# Side-chain replacements in a minibinder against a GFA family protein

The target is a bacterial GFA family protein. Its binding site spans several strands and loops, mixing exposed hydrophobic side chains with charged ones.

Target sequence: MRVSICHCLACQQRTGSAFGVQARFARERVTFFGTGTEFVRVGDSGGRATFRFCPTCGSTVYWEAEGIPGFVTVAVGAFADPGFMAPKVSVYEERRHAWAISPDLDIERWD

Starting minibinder, 75 residues: QSFEEVLRKVQALTQRVAAMPDRGGPEQEEIMEEYIEYMEELFELAREEDSEELYDQFFKAAYRFSKSLEELNQQ

Structure prediction before any mutation:
Amino acid sequence: MRVSICHCLACQQRTGSAFGVQARFARERVTFFGTGTEFVRVGDSGGRATFRFCPTCGSTVYWEAEGIPGFVTVAVGAFADPGFMAPKVSVYEERRHAWAISPDLDIERWD
Amino acid sequence: QSFEEVLRKVQALTQRVAAMPDRGGPEQEEIMEEYIEYMEELFELAREEDSEELYDQFFKAAYRFSKSLEELNQQ
């Protein structure tokens, strides 16, 4: 399981927030139950992503992207758990709001 | 093929995208198809070794490629 922060503009737009936080699992390690509403989106990179979200509240739950085959990505907020594992990497740092996340946070940063 | 050899092919695709004069068309679609095939191979090689380090390189390669496409598509 890998947790990341993404500051890219697409993640900001998708979440309606300052950044996205997501966990990635090898597909073989997860099982999903129940029915969700599916949405397919073509990202800024040109790759397709298939999203599933809660039909009752509209929250994004998980997605699969062509650019990272073999993985399922889950929105960390979908776990509703403030004790969830901390992110190990922060990407698209050049798109980060200056006030977003502590500058002293011990995290690998990619730009 | 080894993980390192396939990784170099993904990196070459990233460089090709960075050198493209404009977005779209058949070349970009061919690069995307090749990229996905190589990334599938990287995933399988990393999974066979169950290696955290290889998965880290897999995700970094994906990030670099996505960034190059984002920059191209914003021209």
């Amino acid at each position: 399981m890998r947790v990341s922060i993404c500051h890219c503009l697409a993640c900001q737009q998708r979440t309606g927030s300052a950044f996205g936080v997501q966990a990635r699992f090898a597909r073989e390690r997860v099982t999903f139950f129940g029915t969700g509403t599916e949405f397919v989106r073509v990202g800024d990179s040109g790759g397709r992503a298939t999203f599933r979200f809660c039909p009752t509240c509209g929250s994004t739950v998980y997605w699969e992207a062509e650019g990272i085959p073999g993985f399922v990505t889950v929105a960390v907020g979908a776990f509703a758990d403030p004790g969830f594992m901390a992110p190990k990497v922060s990407v698209y740092e050049e798109r980060r709001h200056a006030w977003a996340i502590s500058p002293d946070l011990d995290i690998e940063r990619w730009d | 093929q080894s993980f390192e050899e396939v990784l170099r092919k993904v990196q070459a695709l990233t460089q090709r995208v960075a050198a493209m004069p404009d977005r779209g068309g058949p070349e970009q679609e061919e690069i995307m198809e090749e990229y996905i095939e190589y990334m599938e191979e990287l995933f399988e090689l990393a999974r066979e070794e169950d290696s955290e380090e290889l998965y880290d390189q897999f995700f970094k390669a994906a990030y670099r490629f996505s960034k190059s496409l984002e920059e191209l598509n914003q021209q």

The binder's second helix lies along the target's Glu66 to Phe71 stretch, while its third runs from target Arg2 and Phe71 past Trp110 and Tyr92 to Asp44. Nobody has measured binding here, so every structure and outcome is a computed prediction. Each mutant is built on, and compared with, the best design so far, called the parent.

## E40I+Y55V+Y63L

Binder Glu40 rests on target Pro69, Tyr55 on target Phe71, and Tyr63 against target Val91, Tyr92 and Trp110, hydrogen-bonding to the Tyr92 backbone. If the binder takes on these replacements, its engagement will likely be severely impaired. No reliable pose emerges. Losing two aromatic rings is a plausible cause, though the three changes cannot be separated.

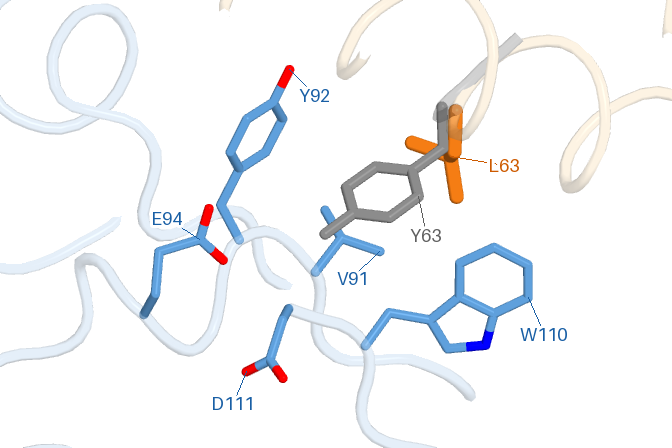
Y63L beside target Val91, Tyr92 and Trp110, with the old side chain gray, the new one orange and target residues blue. Each close-up shows one of several predicted models, with close polar atoms joined by dashes; the description keeps to bonds found in a majority of the models.

## I36S+Y55R+F58N

Binder Ile36 touches target Glu66, Tyr55 meets target Phe71, and Phe58 covers target Ile68 and Phe71. For this mutant, predicted affinity falls far below the parent's. The binder cannot be placed with confidence, perhaps because polar side chains cover the hydrophobic patch poorly.

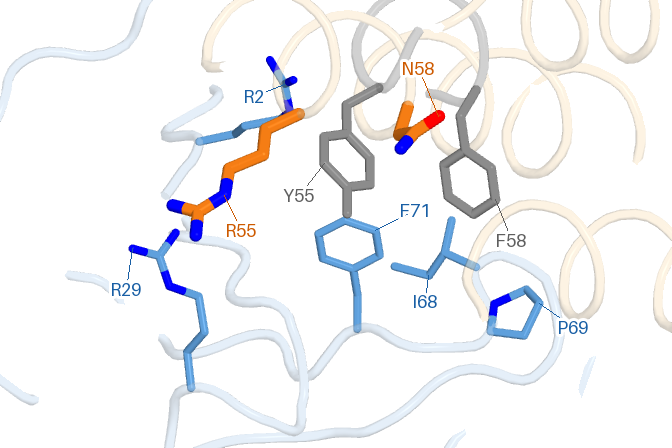
Y55R+F58N laid onto the parent's pose, near target Ile68, Pro69 and Phe71.

## F43W+F58L+E70I

Binder Phe43 and Phe58 share target Phe71, while binder Glu70 pairs with target Arg95 close to the like-charged Asp44. These replacements are expected to weaken the complex. Trp43 keeps the old contacts and Ile70 meets target Asp44, Ser45 and Tyr92, but Leu58 only grazes target Phe71. Thinner packing or the missing salt bridge could be responsible.

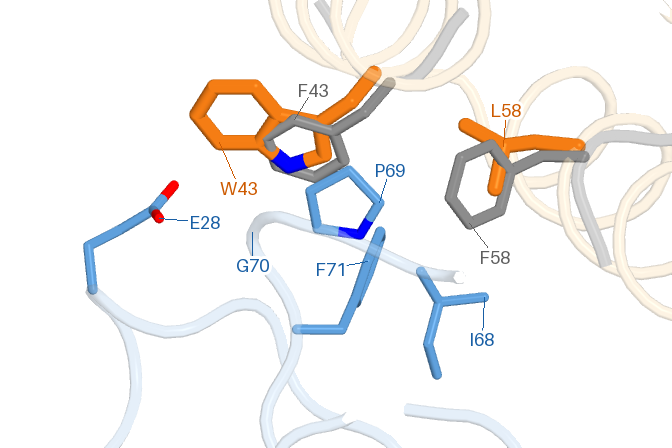
F43W+F58L around target Ile68, Gly70 and Phe71.

## M39K+Y55W+F58Y+K67R

Binder Met39 lies on target Pro69, Tyr55 and Phe58 on target Phe71, and Lys67 forms a salt bridge with target Glu94. Set against the parent, this mutant roughly matches it in the prediction. Trp55 and Arg67 keep those partners, which may explain the tolerance. Lys39 hydrogen-bonds to the target's Gly67 backbone as binder Tyr35 lets go of it, and Tyr58 makes only faint contact.

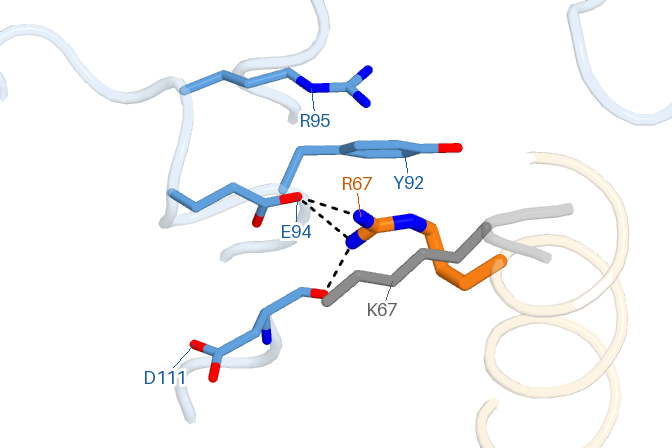
K67R among target Tyr92, Glu94, Arg95 and Asp111.

## F58I+K67N+E70V

Binder Phe58 covers target Ile68 and Phe71, and binder Lys67 and Glu70 pair with target Glu94 and Arg95. The computed call is worse. Ile58 hardly reaches target Phe71, Asn67 hydrogen-bonds to target Tyr92, and Val70 touches target Asp44 and Ser45. These contacts probably cannot repay the loss of a ring and two salt bridges.

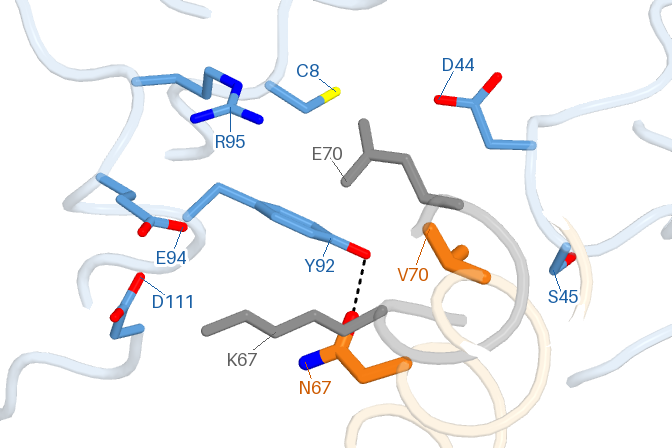
K67N+E70V near target Asp44, Tyr92, Glu94 and Arg95.

## I36S+Y55R+F58Y+E70D

Binder Ile36 contacts target Glu66, Tyr55 and Phe58 contact target Phe71, and Glu70 pairs with target Arg95. With these four replacements, engagement will likely suffer badly. There is no trustworthy pose to interpret. Suspicion falls on I36S+Y55R, shared with an earlier mutant that also lacks one.

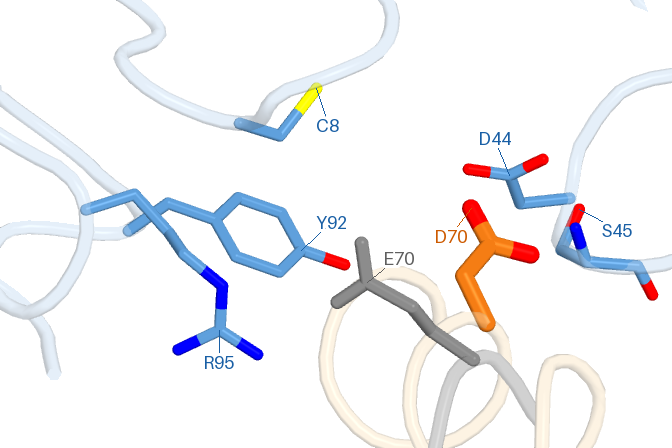
E70D laid onto the parent's pose, near target Asp44, Ser45 and Arg95.

## Y55R+F59M+K60Y

Binder Tyr55 touches target Phe71, and Phe59 nestles among target Arg2, Arg24, Ile68 and Phe71. Binder Lys60 lies on target Trp110 and pairs with Glu108. For this mutant, modelled affinity drops. Arg55 finds no lasting partner, Met59 loses target Arg2, and Tyr60 keeps Trp110 but gives up the salt bridge. Each loss may contribute.

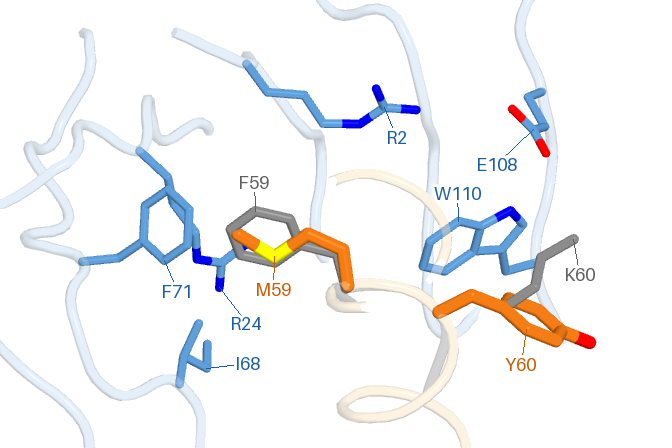
F59M+K60Y with target Arg2, Arg24, Phe71, Glu108 and Trp110.

## I36R+M39L+F43N

On the binder's second helix, Ile36 touches target Glu66, Met39 target Pro69, and Phe43 target Gly70 and Phe71. This set is expected to leave the complex about as stable as before. Arg36 has no stable contact and binder Tyr35 loses target Gly67, but Leu39 stays on Pro69. Asn43 still meets target Phe71 and adds a hydrogen bond to the Pro69 backbone, possibly offsetting the losses.

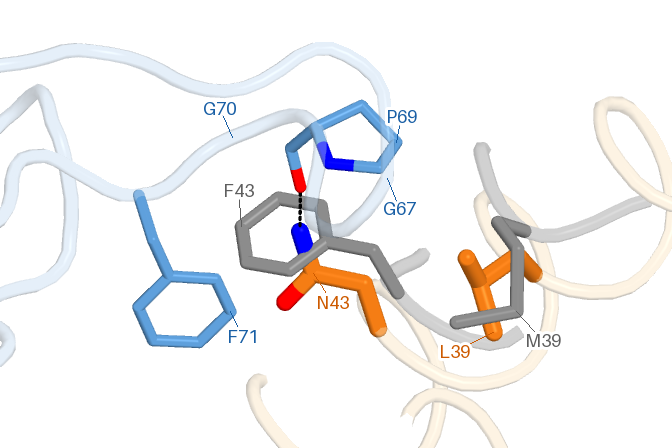
M39L+F43N beside target Pro69, Gly70 and Phe71.

## Y55I+Y63I+K67W

Binder Tyr55 sits on target Phe71, Tyr63 bonds to the target's Tyr92 backbone, and Lys67 pairs with target Glu94. In predicted standing, the mutant underperforms the parent. Both isoleucines still touch the target, and Trp67 spreads over target Tyr92, Glu94, Arg95 and Asp111. However, Ile63 loses Tyr92 and the salt bridge disappears, suggesting that bulk is a poor substitute for those interactions.

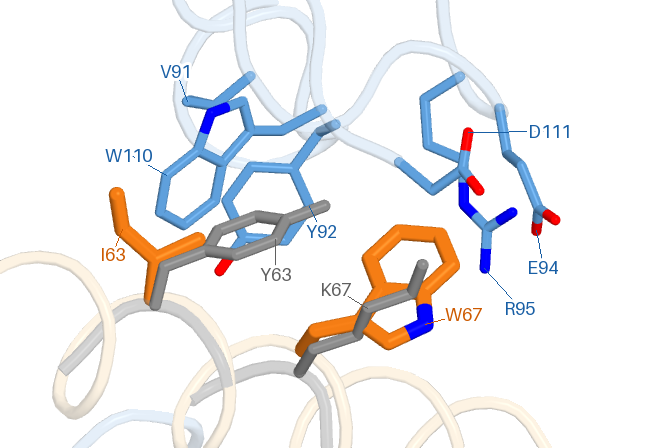
Y63I+K67W near target Val91, Tyr92, Glu94 and Trp110.

## M32F+E40R+Y63H

Binder Met32 skims target Ser45 to Gly47, Glu40 touches target Pro69, and Tyr63 lies against target Val91, Tyr92 and Trp110. The predicted call is better, and this mutant becomes the parent. Phe32 settles on target Gly47, Arg40 keeps Pro69, and His63 shifts the backbone hydrogen bond from target Tyr92 to Asp111. Glycine leaves backbone exposed for a ring to cover, which may help, but no replacement is tested alone.

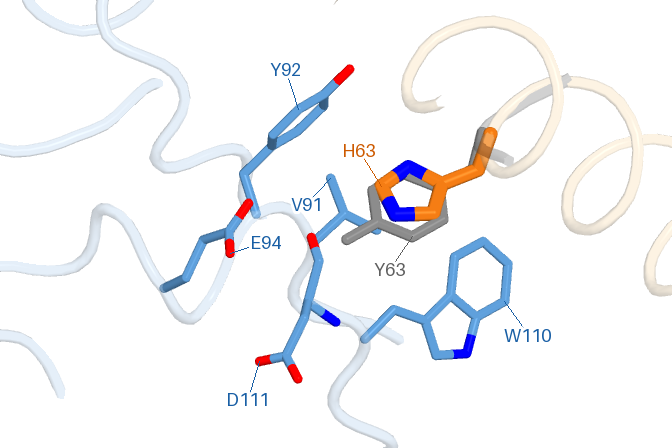
Y63H among target Val91, Tyr92, Trp110 and Asp111.

## E27R+L54V+K60R

Binder Glu27 and Leu54 have no persistent target contact, while Lys60 engages target Glu108 and Trp110. If the binder adopts this set, its engagement will likely be enhanced, so all three carry forward. Arg60 keeps the same partners, and the other two stay off the interface. Arginine's flat, charged head may suit a carboxylate beside an indole, but the contacts don't explain the gain.

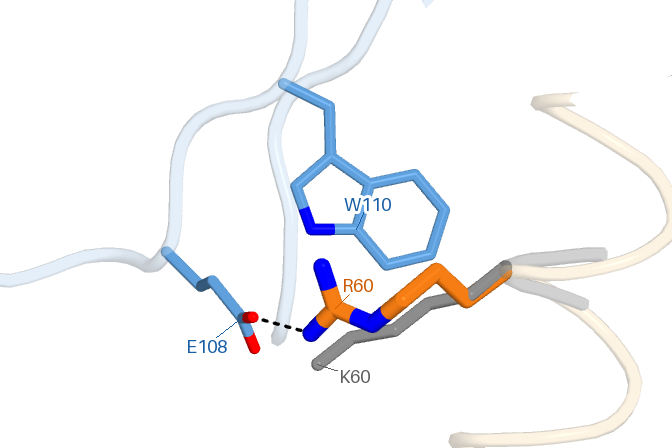
K60R with target Glu108 and Trp110.

## Q28F+Y35W+F43Y

Binder Gln28 has no regular partner, Tyr35 hydrogen-bonds to the target's Gly67 backbone, and Phe43 touches target Ala26, Gly70 and Phe71. For this mutant, predicted affinity falls sharply. Phe28 only brushes target Ser45, Trp35 touches Gly67 without the hydrogen bond, and Tyr43 loses Ala26. Binder Glu70 also loses its bond to target Tyr92. The missing Tyr35 hydroxyl is one reasonable suspect.

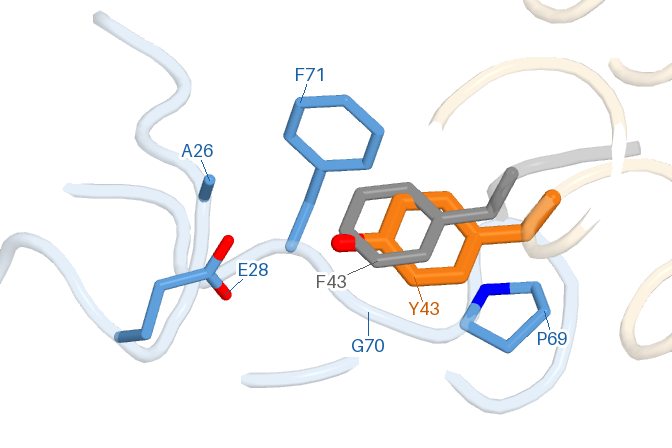
F43Y near target Ala26, Gly70 and Phe71.

## R40K+A62I+E70W+N73K

Binder Arg40 touches target Pro69, and Ala62 grazes target Gly67 and Ile68. Binder Glu70 now hydrogen-bonds to target Tyr92, and Asn73 to the target's Asp44 backbone. Expect these replacements to weaken the complex. Lys40, Ile62, Trp70 and Lys73 lean on target Pro69, Ile68, Arg95 and Asp44 respectively. Both hydrogen bonds vanish, along with that of binder His63, which may outweigh the new packing.

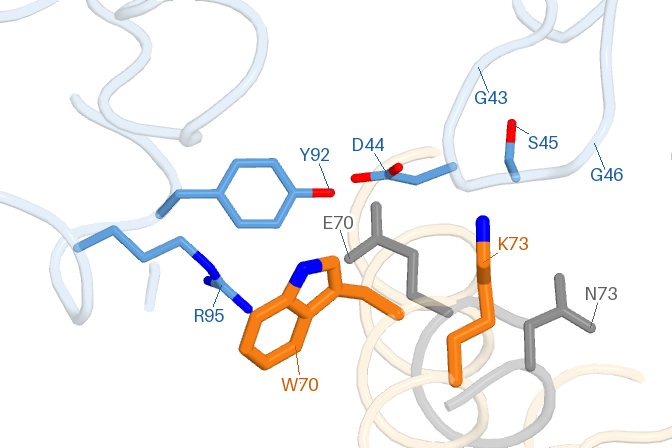
E70W+N73K beside target Asp44, Ser45, Tyr92 and Arg95.

## Y35M+R40F+F59M

Binder Tyr35 holds target Gly67, Arg40 meets target Pro69, and Phe59 contacts target Arg2, Arg24, Ile68 and Phe71. Against the parent, this mutant is predicted to underperform by a wide margin. Phe40 keeps Pro69, but Met35 disengages and Met59 again misses Arg2. A second large drop with Tyr35 replaced suggests that its backbone hydrogen bond matters.

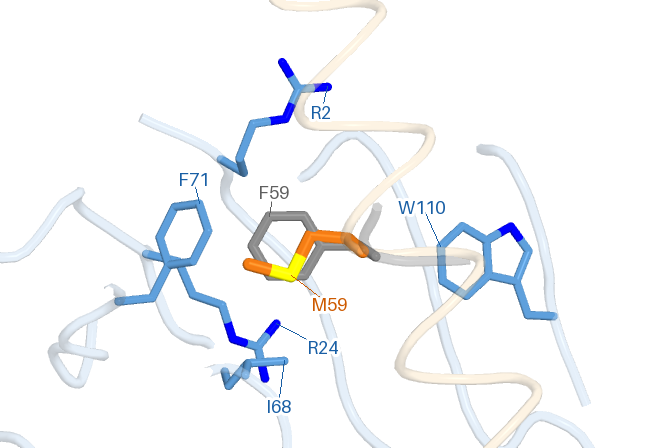
F59M among target Arg2, Arg24, Ile68 and Phe71.

## Y35D+F59Y+H63Y

Binder Tyr35 bonds to target Gly67, Phe59 covers the target's Phe71 patch, and His63 engages target Tyr92, Trp110 and Asp111. The computed call is far worse. The binder adopts a different pose, with Tyr59 and Tyr63 off the target and Asp35 on target Trp110, near the like-charged Glu108. The starting design accommodates Tyr63, so the other two replacements are likelier causes.

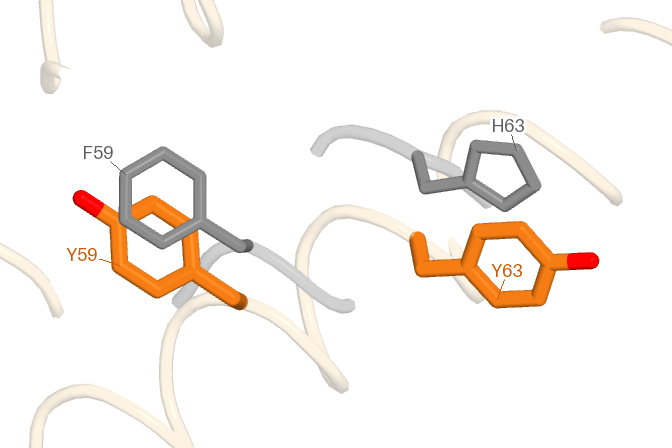
F59Y+H63Y with the parent laid onto the mutant's pose and no target residue near enough to draw.

## R40Y+R47Y+L69T

Binder Arg40 touches target Pro69, Arg47 pairs with target Glu28, and Leu69 rests on target Ser45. With these replacements, engagement will likely be preserved, and the parent stays. Tyr40 and Thr69 keep the same partners. Tyr47 hydrogen-bonds to target Glu28 and reaches Ala26, perhaps compensating for the salt bridge.

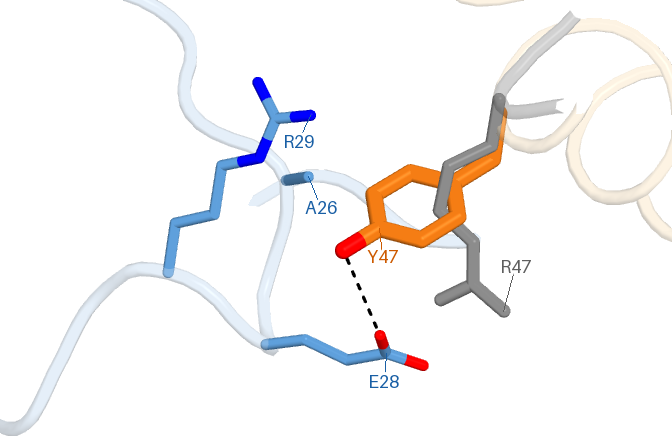
R47Y beside target Ala26, Glu28 and Arg29.

## Q28Y+F43L+S66E+Q74E

Binder Phe43 covers target Ala26, Gly70 and Phe71, whereas binder Gln28, Ser66 and Gln74 make little or no contact. For this mutant, modelled affinity declines. Glu66 gains a hydrogen bond to target Tyr92 and Glu74 a salt bridge to target Arg95, while Tyr28 scarcely touches. Leu43 keeps only Phe71, and binder Phe58 loses target Ile68, so reduced packing may outweigh the polar gains.

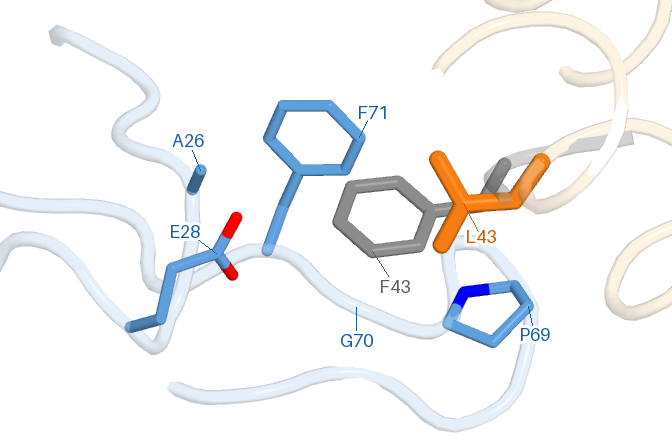
F43L near target Ala26, Gly70 and Phe71.

## G25R+I36V+E48A+F58Y

Binder Gly25, in a loop, and Glu48 lack stable target contacts. Binder Ile36 skims target Glu66 and Pro69, and Phe58 covers target Ile68 and Phe71. This set is expected to strengthen the complex, and it is kept. Tyr58 retains the ring's packing and hydrogen-bonds to the target's Pro69 backbone, while the other three gain no contacts. That bond may help, but earlier mutants containing F58Y bring no gain, so context seems to matter.

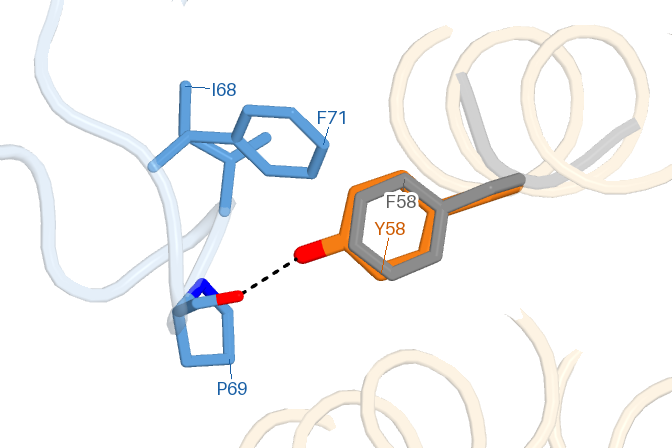
F58Y with target Ile68, Pro69 and Phe71.

## The final design and what the target wants

The best design is G25R+E27R+M32F+I36V+E40R+E48A+L54V+F58Y+K60R+Y63H. It is predicted to be far better than the start, with a confidently modelled interface.

Final sequence: QSFEEVLRKVQALTQRVAAMPDRGRPRQEEIFEEYVEYMRELFELARAEDSEEVYDQYFRAAHRFSKSLEELNQQ

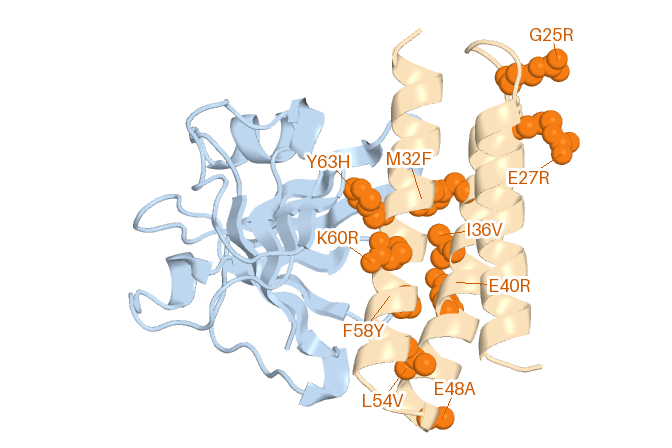
The final complex, with the target pale blue, the binder pale orange and side chains that differ from the start as orange spheres.

The predictions favor aromatic side chains at binder positions 43, 55, 58 and 59 around target Phe71, although Asn43 is tolerated in one combination. They also favor rings that meet exposed target backbone: Phe32 on Gly47, with Tyr35, Tyr58 and His63 hydrogen-bonding to target Gly67, Pro69 and Asp111 respectively.

Around these, the favored design matches charges. Binder Asp56 pairs with target Arg2 and Lys88, Arg60 with target Glu108, Lys67 with target Glu94, and Glu70 with target Arg95. Binder positions 39, 40, 47 and 69 look more permissive.

The predictions argue against replacing binder Tyr35 or Phe59, removing the rings at 55, 58 or 63, or making position 70 hydrophobic. Because every mutant changes several residues, each of these preferences remains an inference.